Substitutions at the modelled interface between a nanobody and a four-helix bundle protein

The target is a four-helix bundle protein from Oceanospirillales, and the sequence used here may represent only one domain of it. The site lies along its C-terminal helix and neighbouring parts of the bundle. The binder is a 121-residue nanobody (VHH), numbered sequentially rather than by an antibody scheme. All structures and effects on binding described here are computed, and none has been measured.

Target sequence: MRHEQMEVWQRGKRLSVDVYRELHSLRDFGFKDQITRSALSIPSNIAEGFERYTEREKFRFVSIAKGSCGEFATQALIGMEIGYIAEQKGTQWRNEAIQLSRMLGALLNALASGQVKHKS

Starting nanobody sequence: DVQLQESGGGSVQAGGSLTLSCTASGLNNGFYFMGWYRQAPGKERELIATILLDFLTKYKDSVQGRFIITRDNTGDNTKSTVTLQMNRLKPEDTAVYYCNTQDVETKKETWGQGTRVTVSS

Structure prediction before any mutation:
């Protein structure tokens, strides 16, 4: 798969795997379900945007992935404050989500530049 | 401030290959289009290839399929290296090749000192 060679997807996948593994024993299933869903959404929407879609659809799915970065970062911060996530690990996750969000933002900027091209 | 270190280039006969390299430092966690322009004597500087992140590429039509731009896959946003593989070189590819960066947000550009490429017939 072409997207599997992309750094942003690889890092999003790795983050998701780490979240699942770290929180495997967490018994607050509501929190666990929400934060793992947010993490998984990042690489999933990147992959969907780059599978046989138009530039407009690519922009849409990349936007969703970027939004999931923000949601996940918020949940990591909350998880640290309530003691569900070790502070060092939660800080690493939040920093990674911020970097992924910035990478996706740069990509959105580039895609938007192509979409404003004048026809005439 | 962004600083560029260029390497590669030189002389080759038509049909040959060369590789250019450019390492940008001082990126301060910014995101940059990186790539090459070239300028032949008496001609205007022209865009050859650009890349954003490690995958989003654009090529001048006359080099499409002959030149390949790649960028390392590191997540390090302070330093980045791009490589231009130039295949099936023609005498008209003779020029000084300039590495260029453009900040995606501010649009600020930085230029390398230039690398001479000579293709003899």
């Amino acid at each position: 798969m072409r997207h599997e060679q992309m750094e942003v997807w690889q890092r999003g996948k790795r983050l998701s795997v780490d979240v699942y593994r770290e929180l495997h024993s967490l018994r607050d299933f509501g929190f666990k379900d929400q934060i793992t869903r947010s993490a998984l959404s990042i690489p999933s929407n990147i992959a969907e945007g780059f599978e046989r879609y138009t530039e407009r659809e690519k922009f849409r799915f990349v936007s969703i992935a970027k939004g999931s970065c923000g949601e996940f970062a918020t949940q990591a911060l909350i998880g640290m404050e309530i003691g569900y996530i070790a502070e060092q690990k939660g800080t690493q996750w939040r920093n990674e989500a911020i970097q992924l969000s910035r990478m996706l933002g740069a990509l959105l900027n580039a895609l938007a530049s192509g979409q404003v091209k004048h026809k005439s | 401030d962004v600083q560029l270190q260029e390497s590669g280039g030189g002389s080759v006969q038509a049909g040959g290959s060369l590789t250019l390299s450019c390492t940008a430092s001082g990126l301060n966690n910014g995101f940059y289009f990186m790539g090459w322009y070239r300028q032949a004597p008496g001609k205007e500087r022209e865009l050859i290839a650009t890349i954003l992140l490690d995958f989003l590429t654009k090529y001048k039509d006359s080099v499409q399929g002959r030149f390949i731009i790649t960028r390392d896959n590191t997540g390090d946003n302070t330093k980045s290296t791009v490589t231009l593989q130039m295949n099936r070189l023609k005498p008209e590819d003779t020029a000084v090749y300039y590495c260029n960066t453009q900040d995606v947000e501010t649009k600020k550009e930085t230029w390398g000192q230039g690398t001479r490429v000579t293709v003899s017939s």

In the starting model, CDR1 residue F31 lies across target R102, M103 and A106, the backbone of binder N29 hydrogen-bonds to target R102, and binder F33 rests on target A110. In CDR2, L53 meets target M103, F55 contacts target M6, F50 and L107, and D54 hydrogen-bonds to the backbone of target E7 despite their like charges. CDR3 contributes V104, against target N109. All mutations are in the nanobody, and each variant is compared with the parent sequence, meaning the best design up to that point.

G30R, in CDR1, is strongly disfavored by the calculation. The parent glycine only grazes target R102, and the variant has no reliable docked arrangement. A long cationic side chain may be hard to accommodate near that arginine, although the loop may also miss the flexibility of glycine.

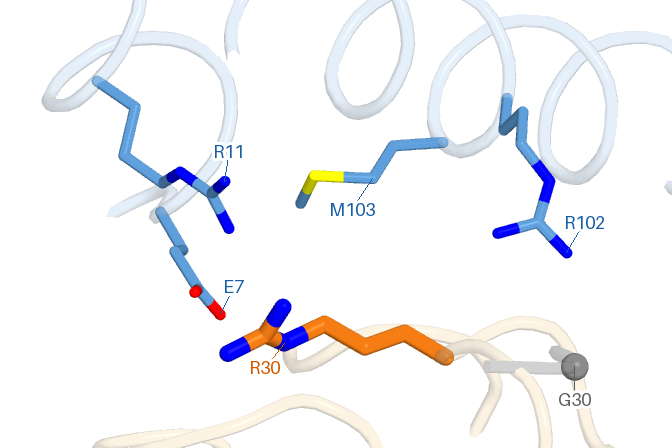
G30R overlaid on the parent pose near target E7, R11, R102 and M103, with the old side chain in gray, the new one in orange and target residues in blue. Each close-up shows one of several predicted models, with close polar atoms joined by dashes; the text goes by what most predictions agree on, which may be fewer bonds.

With G30Y/D54N/F55Y, predicted affinity decreases sharply, and the nanobody cannot be placed with confidence. The mutations add a large ring in CDR1, neutralize the CDR2 aspartate beside target E7, and put a hydroxyl on the ring that contacts target M6, F50 and L107. Burying a hydroxyl among these nonpolar residues could be costly, but the effects cannot be separated.

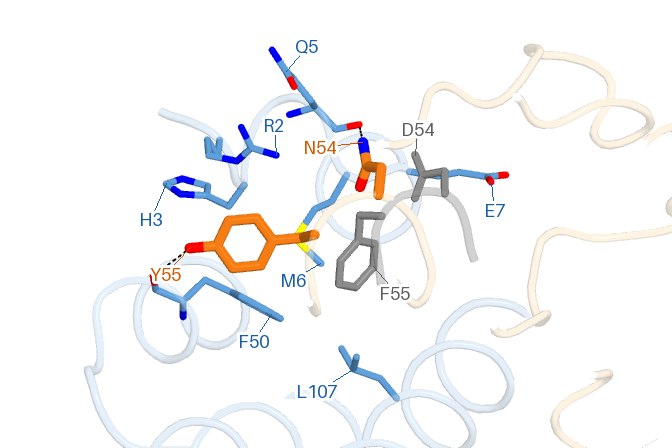
D54N and F55Y with target M6, E7, F50 and L107.

N29E is expected to hurt considerably. The parent hydrogen bond to target R102 comes from the backbone of this CDR1 residue, so glutamate could in principle keep it and add a favorable charge. The variant nevertheless yields no credible pose, which the contacts do not explain.

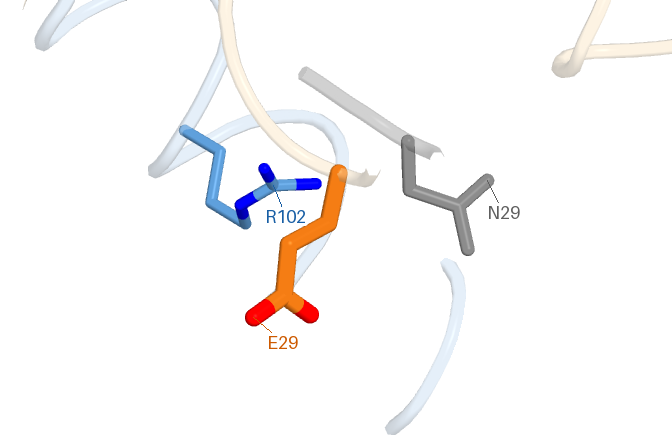
N29E overlaid on the parent pose beside target R102.

L52F/D103N/V104L is predicted to bind more tightly and becomes the parent sequence. In CDR2, L52 only brushes target A106, L107 and A110, whereas F52 sits firmly against both alanines. In CDR3, L104 keeps the valine's contact with target N109 and reaches the same alanines. Binder position 103 makes no lasting contact in either form, and binder L53 moves from target M103 to L107. Alanines leave shallow depressions on a helix, so better filling by larger hydrophobic side chains is a plausible source of the gain, though no mutation is tested alone.

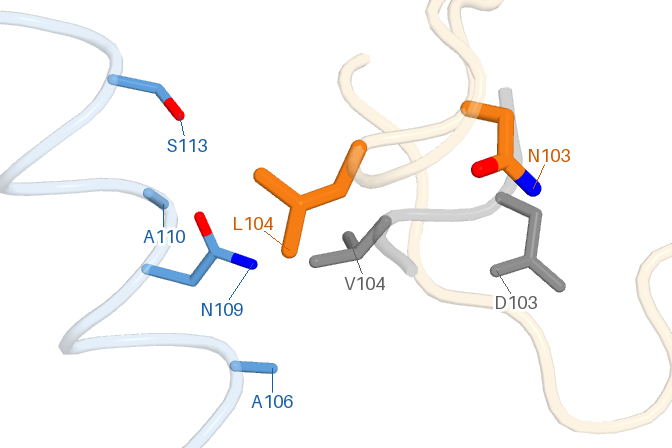
V104L and D103N with target A106, N109, A110 and S113.

For N29V/G30H, predicted affinity increases, and both CDR1 mutations are carried forward. Position 29, by now only marginally in contact with target R102, leaves the interface as valine. Where glycine made no steady contact, H30 hydrogen-bonds to target E7 and lies against both E7 and M103, as suits a compact ring with polar nitrogens. The pose also shifts, bringing binder F52, F55 and K58 against target L107, R2 and G114, respectively. Binder L53 leaves target L107, while binder D54 loses its hydrogen bond to target E7 along with the close approach of like charges. The benefit may come from any part of this rearrangement.

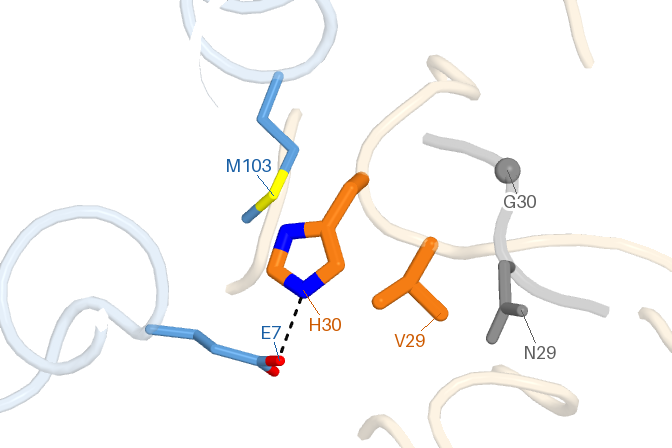
G30H and N29V with target E7 and M103, with the previous binder overlaid on the new pose.

K107N leaves predicted affinity essentially unchanged and is not retained. This CDR3 lysine only skims target N109, and asparagine makes no persistent contact, consistent with a peripheral position.

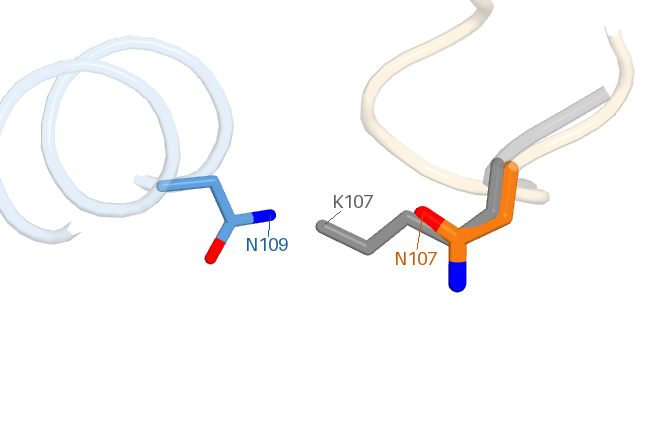
K107N beside target N109.

The calculation disfavors F33H/F55Q/K58A. In CDR1, H33 contacts target G114 in place of A110. In CDR2, glutamine only brushes the target's N-terminal residues, giving up the packing of F55 against target R2, M6 and F50. The parent K58 forms a salt bridge with target E55, hydrogen-bonds to the backbone of target L111 and rests on G114; alanine offers only a contact with target V116. Losing either the aromatic surface or the lysine's polar interactions could account for the decline.

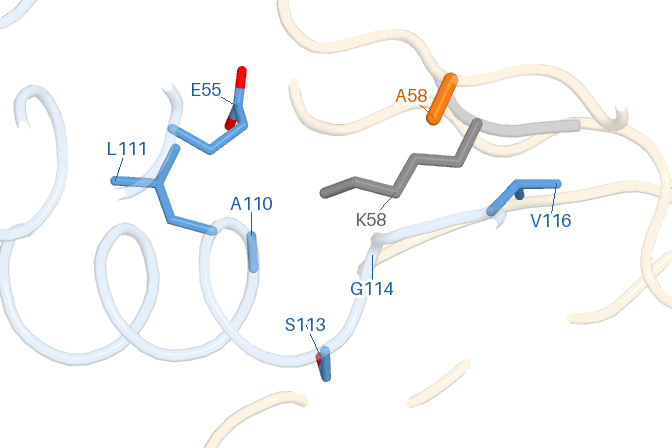
K58A with target E55, L111, G114 and V116.

L56V/L104Y is predicted to bind more weakly. In CDR2, the shorter valine still contacts target A110 and L111. In CDR3, tyrosine covers target A106, N109 and A110 as leucine does, but the backbone hydrogen bond from binder position 104 to target N109 disappears. The pose shifts, and binder F31 loses target A106, while binder K58 gains a hydrogen bond to the backbone of target S113. The tyrosine may be too bulky for the original seating, although the valine may also contribute.

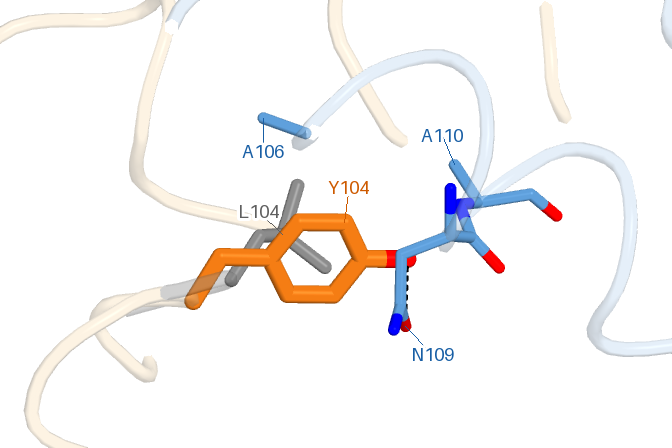
L104Y with target A106, N109 and A110.

F31K/L53H is expected to hurt severely, and no dependable complex emerges. Lysine replaces the CDR1 ring that spans target R102, M103 and A106, removing a flat hydrophobic surface and putting positive charge beside an arginine. Since CDR2 residue L53 has only a glancing contact with target M6, F31K is the likelier cause, though it is not isolated.

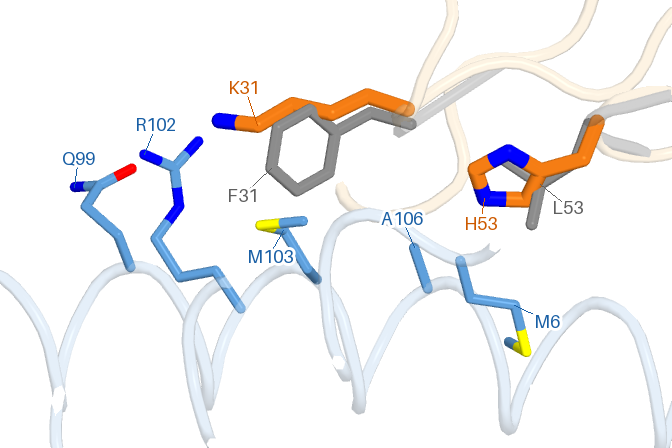
F31K and L53H overlaid on the parent pose near target M6, R102, M103 and A106.

F33L is favored by the calculation and joins the parent sequence. This CDR1 position gives up its contact with target A110 and now only grazes S113, while binder K58 gains a hydrogen bond to the backbone of target S113. That bond also appears in the disfavored L56V/L104Y variant, so it does not guarantee a gain. Binder F52, L56 and L104 already cover target A110, and a smaller side chain may relieve crowding there.

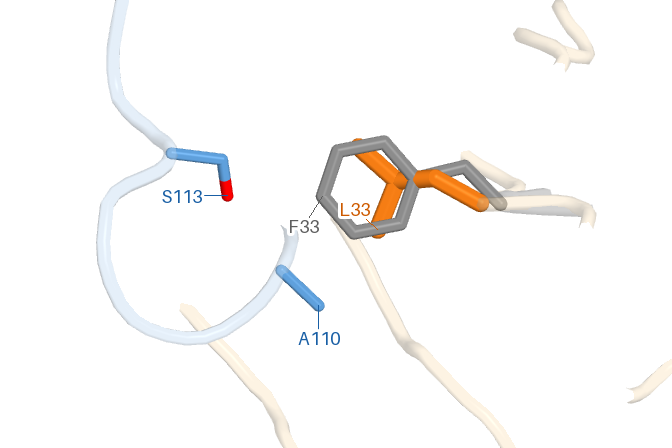
F33L with target A110 and S113.

H30Y/L56F is predicted to bind much more weakly. Tyrosine keeps the CDR1 contact with target M103 but loses both the hydrogen bond and the packing that histidine makes with target E7. In CDR2, F56 retains target L111 and reaches F50 and L107 but leaves A110, and binder F52 loses target A106. The new hydrophobic contacts apparently fail to compensate for the lost polar anchor and the poorer coverage of the alanines.

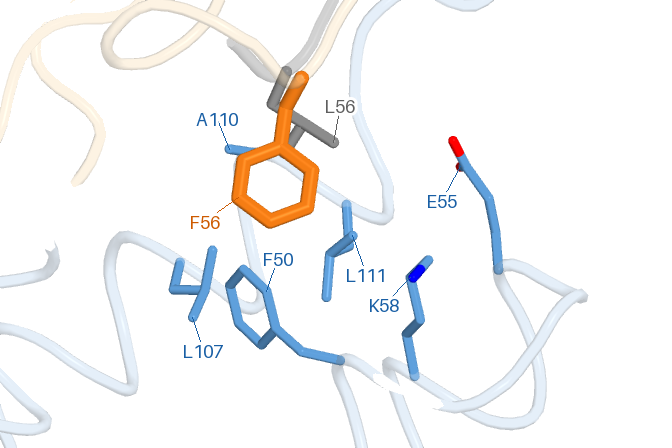
L56F with target F50, L107, A110 and L111.

Predicted affinity decreases with F31L/Q102K. In CDR1, leucine retains only target R102, losing the contacts that phenylalanine makes with M103 and A106, and the pose shifts. Binder position 102, in CDR3, has no stable contact as either glutamine or lysine, which points to the lost ring as the likely cause.

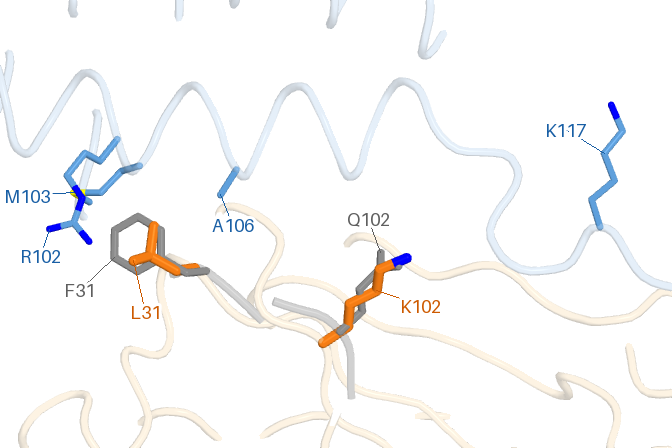
F31L and Q102K with target R102, M103, A106 and K117.

The calculation strongly disfavors F52L/L104K, which has no well-defined binding mode. In the parent, CDR2 residue F52 covers target A106, L107 and A110, and CDR3 residue L104 covers target A106, N109 and A110. Shrinking one and charging the other probably undermines the same hydrophobic patch from both sides.

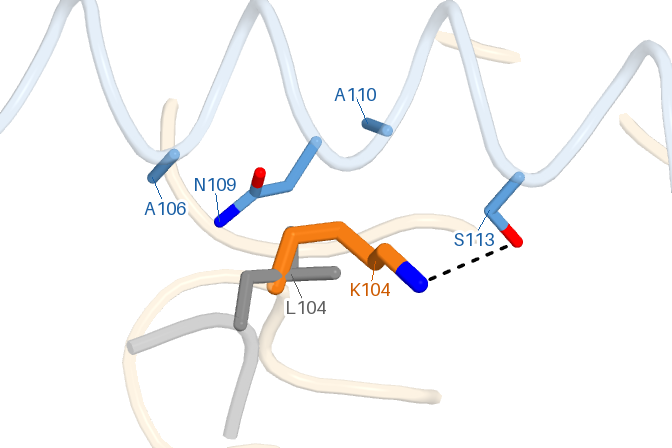
L104K with target A106, N109, A110 and S113.

Q102K alone is expected neither to help nor to hurt, and the parent is kept. Again, neither side chain at this CDR3 position engages the target consistently. The result supports assigning the decline in F31L/Q102K to F31L.

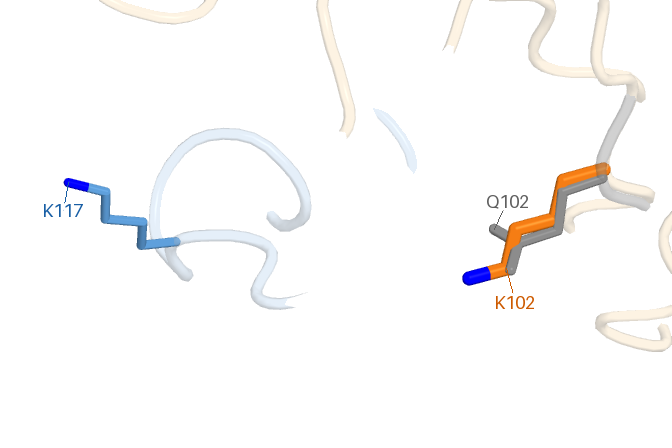
Q102K near target K117.

H30F/L56P/L104R causes a large drop in predicted affinity, with no trustworthy pose. Phenylalanine cannot reproduce the histidine's hydrogen bond to target E7, proline constrains the CDR2 backbone where leucine meets target A110 and L111, and arginine brings charge to the target's alanine patch. Any of these could be responsible.

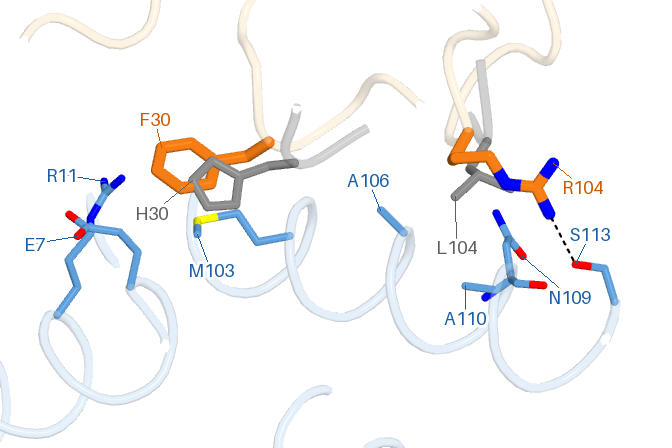
H30F and L104R with target E7, M103, A106, N109 and A110.

F52L/K58G/L104T is likewise predicted to bind far more weakly, and its placement is uncertain. Binder positions 52 and 104 both lose hydrophobic bulk over target A106 and A110, while glycine removes the lysine that bonds to the backbone of target S113 and lies against G114. The damage is plausibly cumulative.

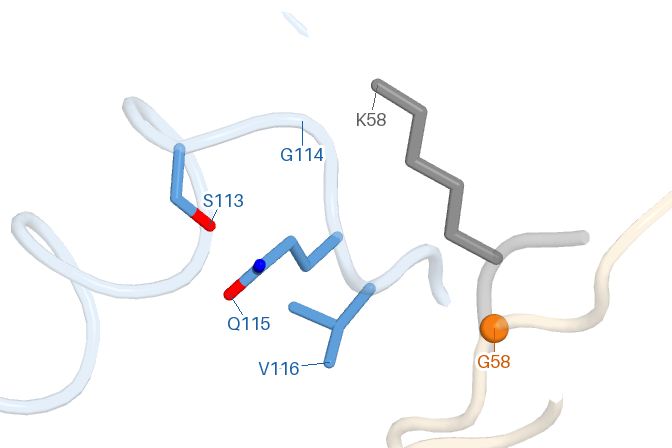
K58G with target S113, G114, Q115 and V116.

F31L/L33R/D54N is expected to hurt. Binder L31 again contacts only target R102, while R33 makes just fleeting contacts with target N109, A110 and S113. Binder position 54 has no steady partner before or after. The loss of coverage of target M103 and A106 may be enough to explain the result.

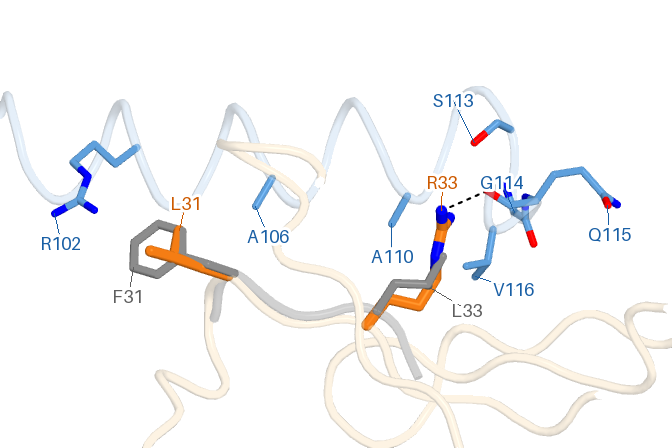
F31L and L33R with target R102, A106, A110 and S113.

The best design overall is N29V/G30H/F33L/L52F/D103N/V104L. It is predicted to bind much more tightly than the starting nanobody, with a confidently modelled interface that also includes a hydrogen bond from framework N77 to target E7 and a salt bridge from CDR3 residue E105 to target R102.

Final nanobody sequence: DVQLQESGGGSVQAGGSLTLSCTASGLNVHFYLMGWYRQAPGKERELIATIFLDFLTKYKDSVQGRFIITRDNTGDNTKSTVTLQMNRLKPEDTAVYYCNTQNLETKKETWGQGTRVTVSS

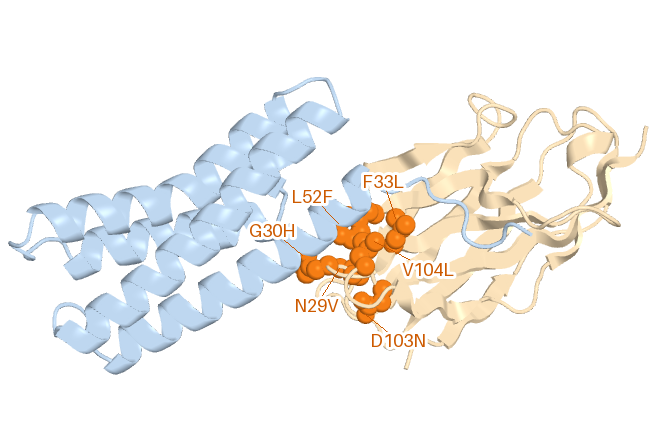
The final complex, with the target in pale blue, the binder in pale orange and side chains that differ from the start as orange spheres.

For this target, the predictions favor close hydrophobic coverage of the helix face formed by M103, A106, L107 and A110. The binder supplies it with phenylalanines at 31 and 52 and leucines at 56 and 104, while its F55 covers the adjacent patch at target M6 and F50. Around this core, the preferred models have histidine at binder position 30 bonding to target E7, lysine at 58 bonding to the target backbone near S113, and glutamate at 105 pairing with target R102. Leucine is preferred to phenylalanine at binder position 33, and binder positions 102 and 107 tolerate the polar substitutions tried. The calculations argue against glutamate at binder position 29, arginine at 30 and loss of the ring at 31. On the less direct evidence of combined mutations, they also discourage tyrosine or phenylalanine at 30, a smaller residue at 52, polar replacements at 55, truncation of K58, and charge or a marked change in size at 56 or 104.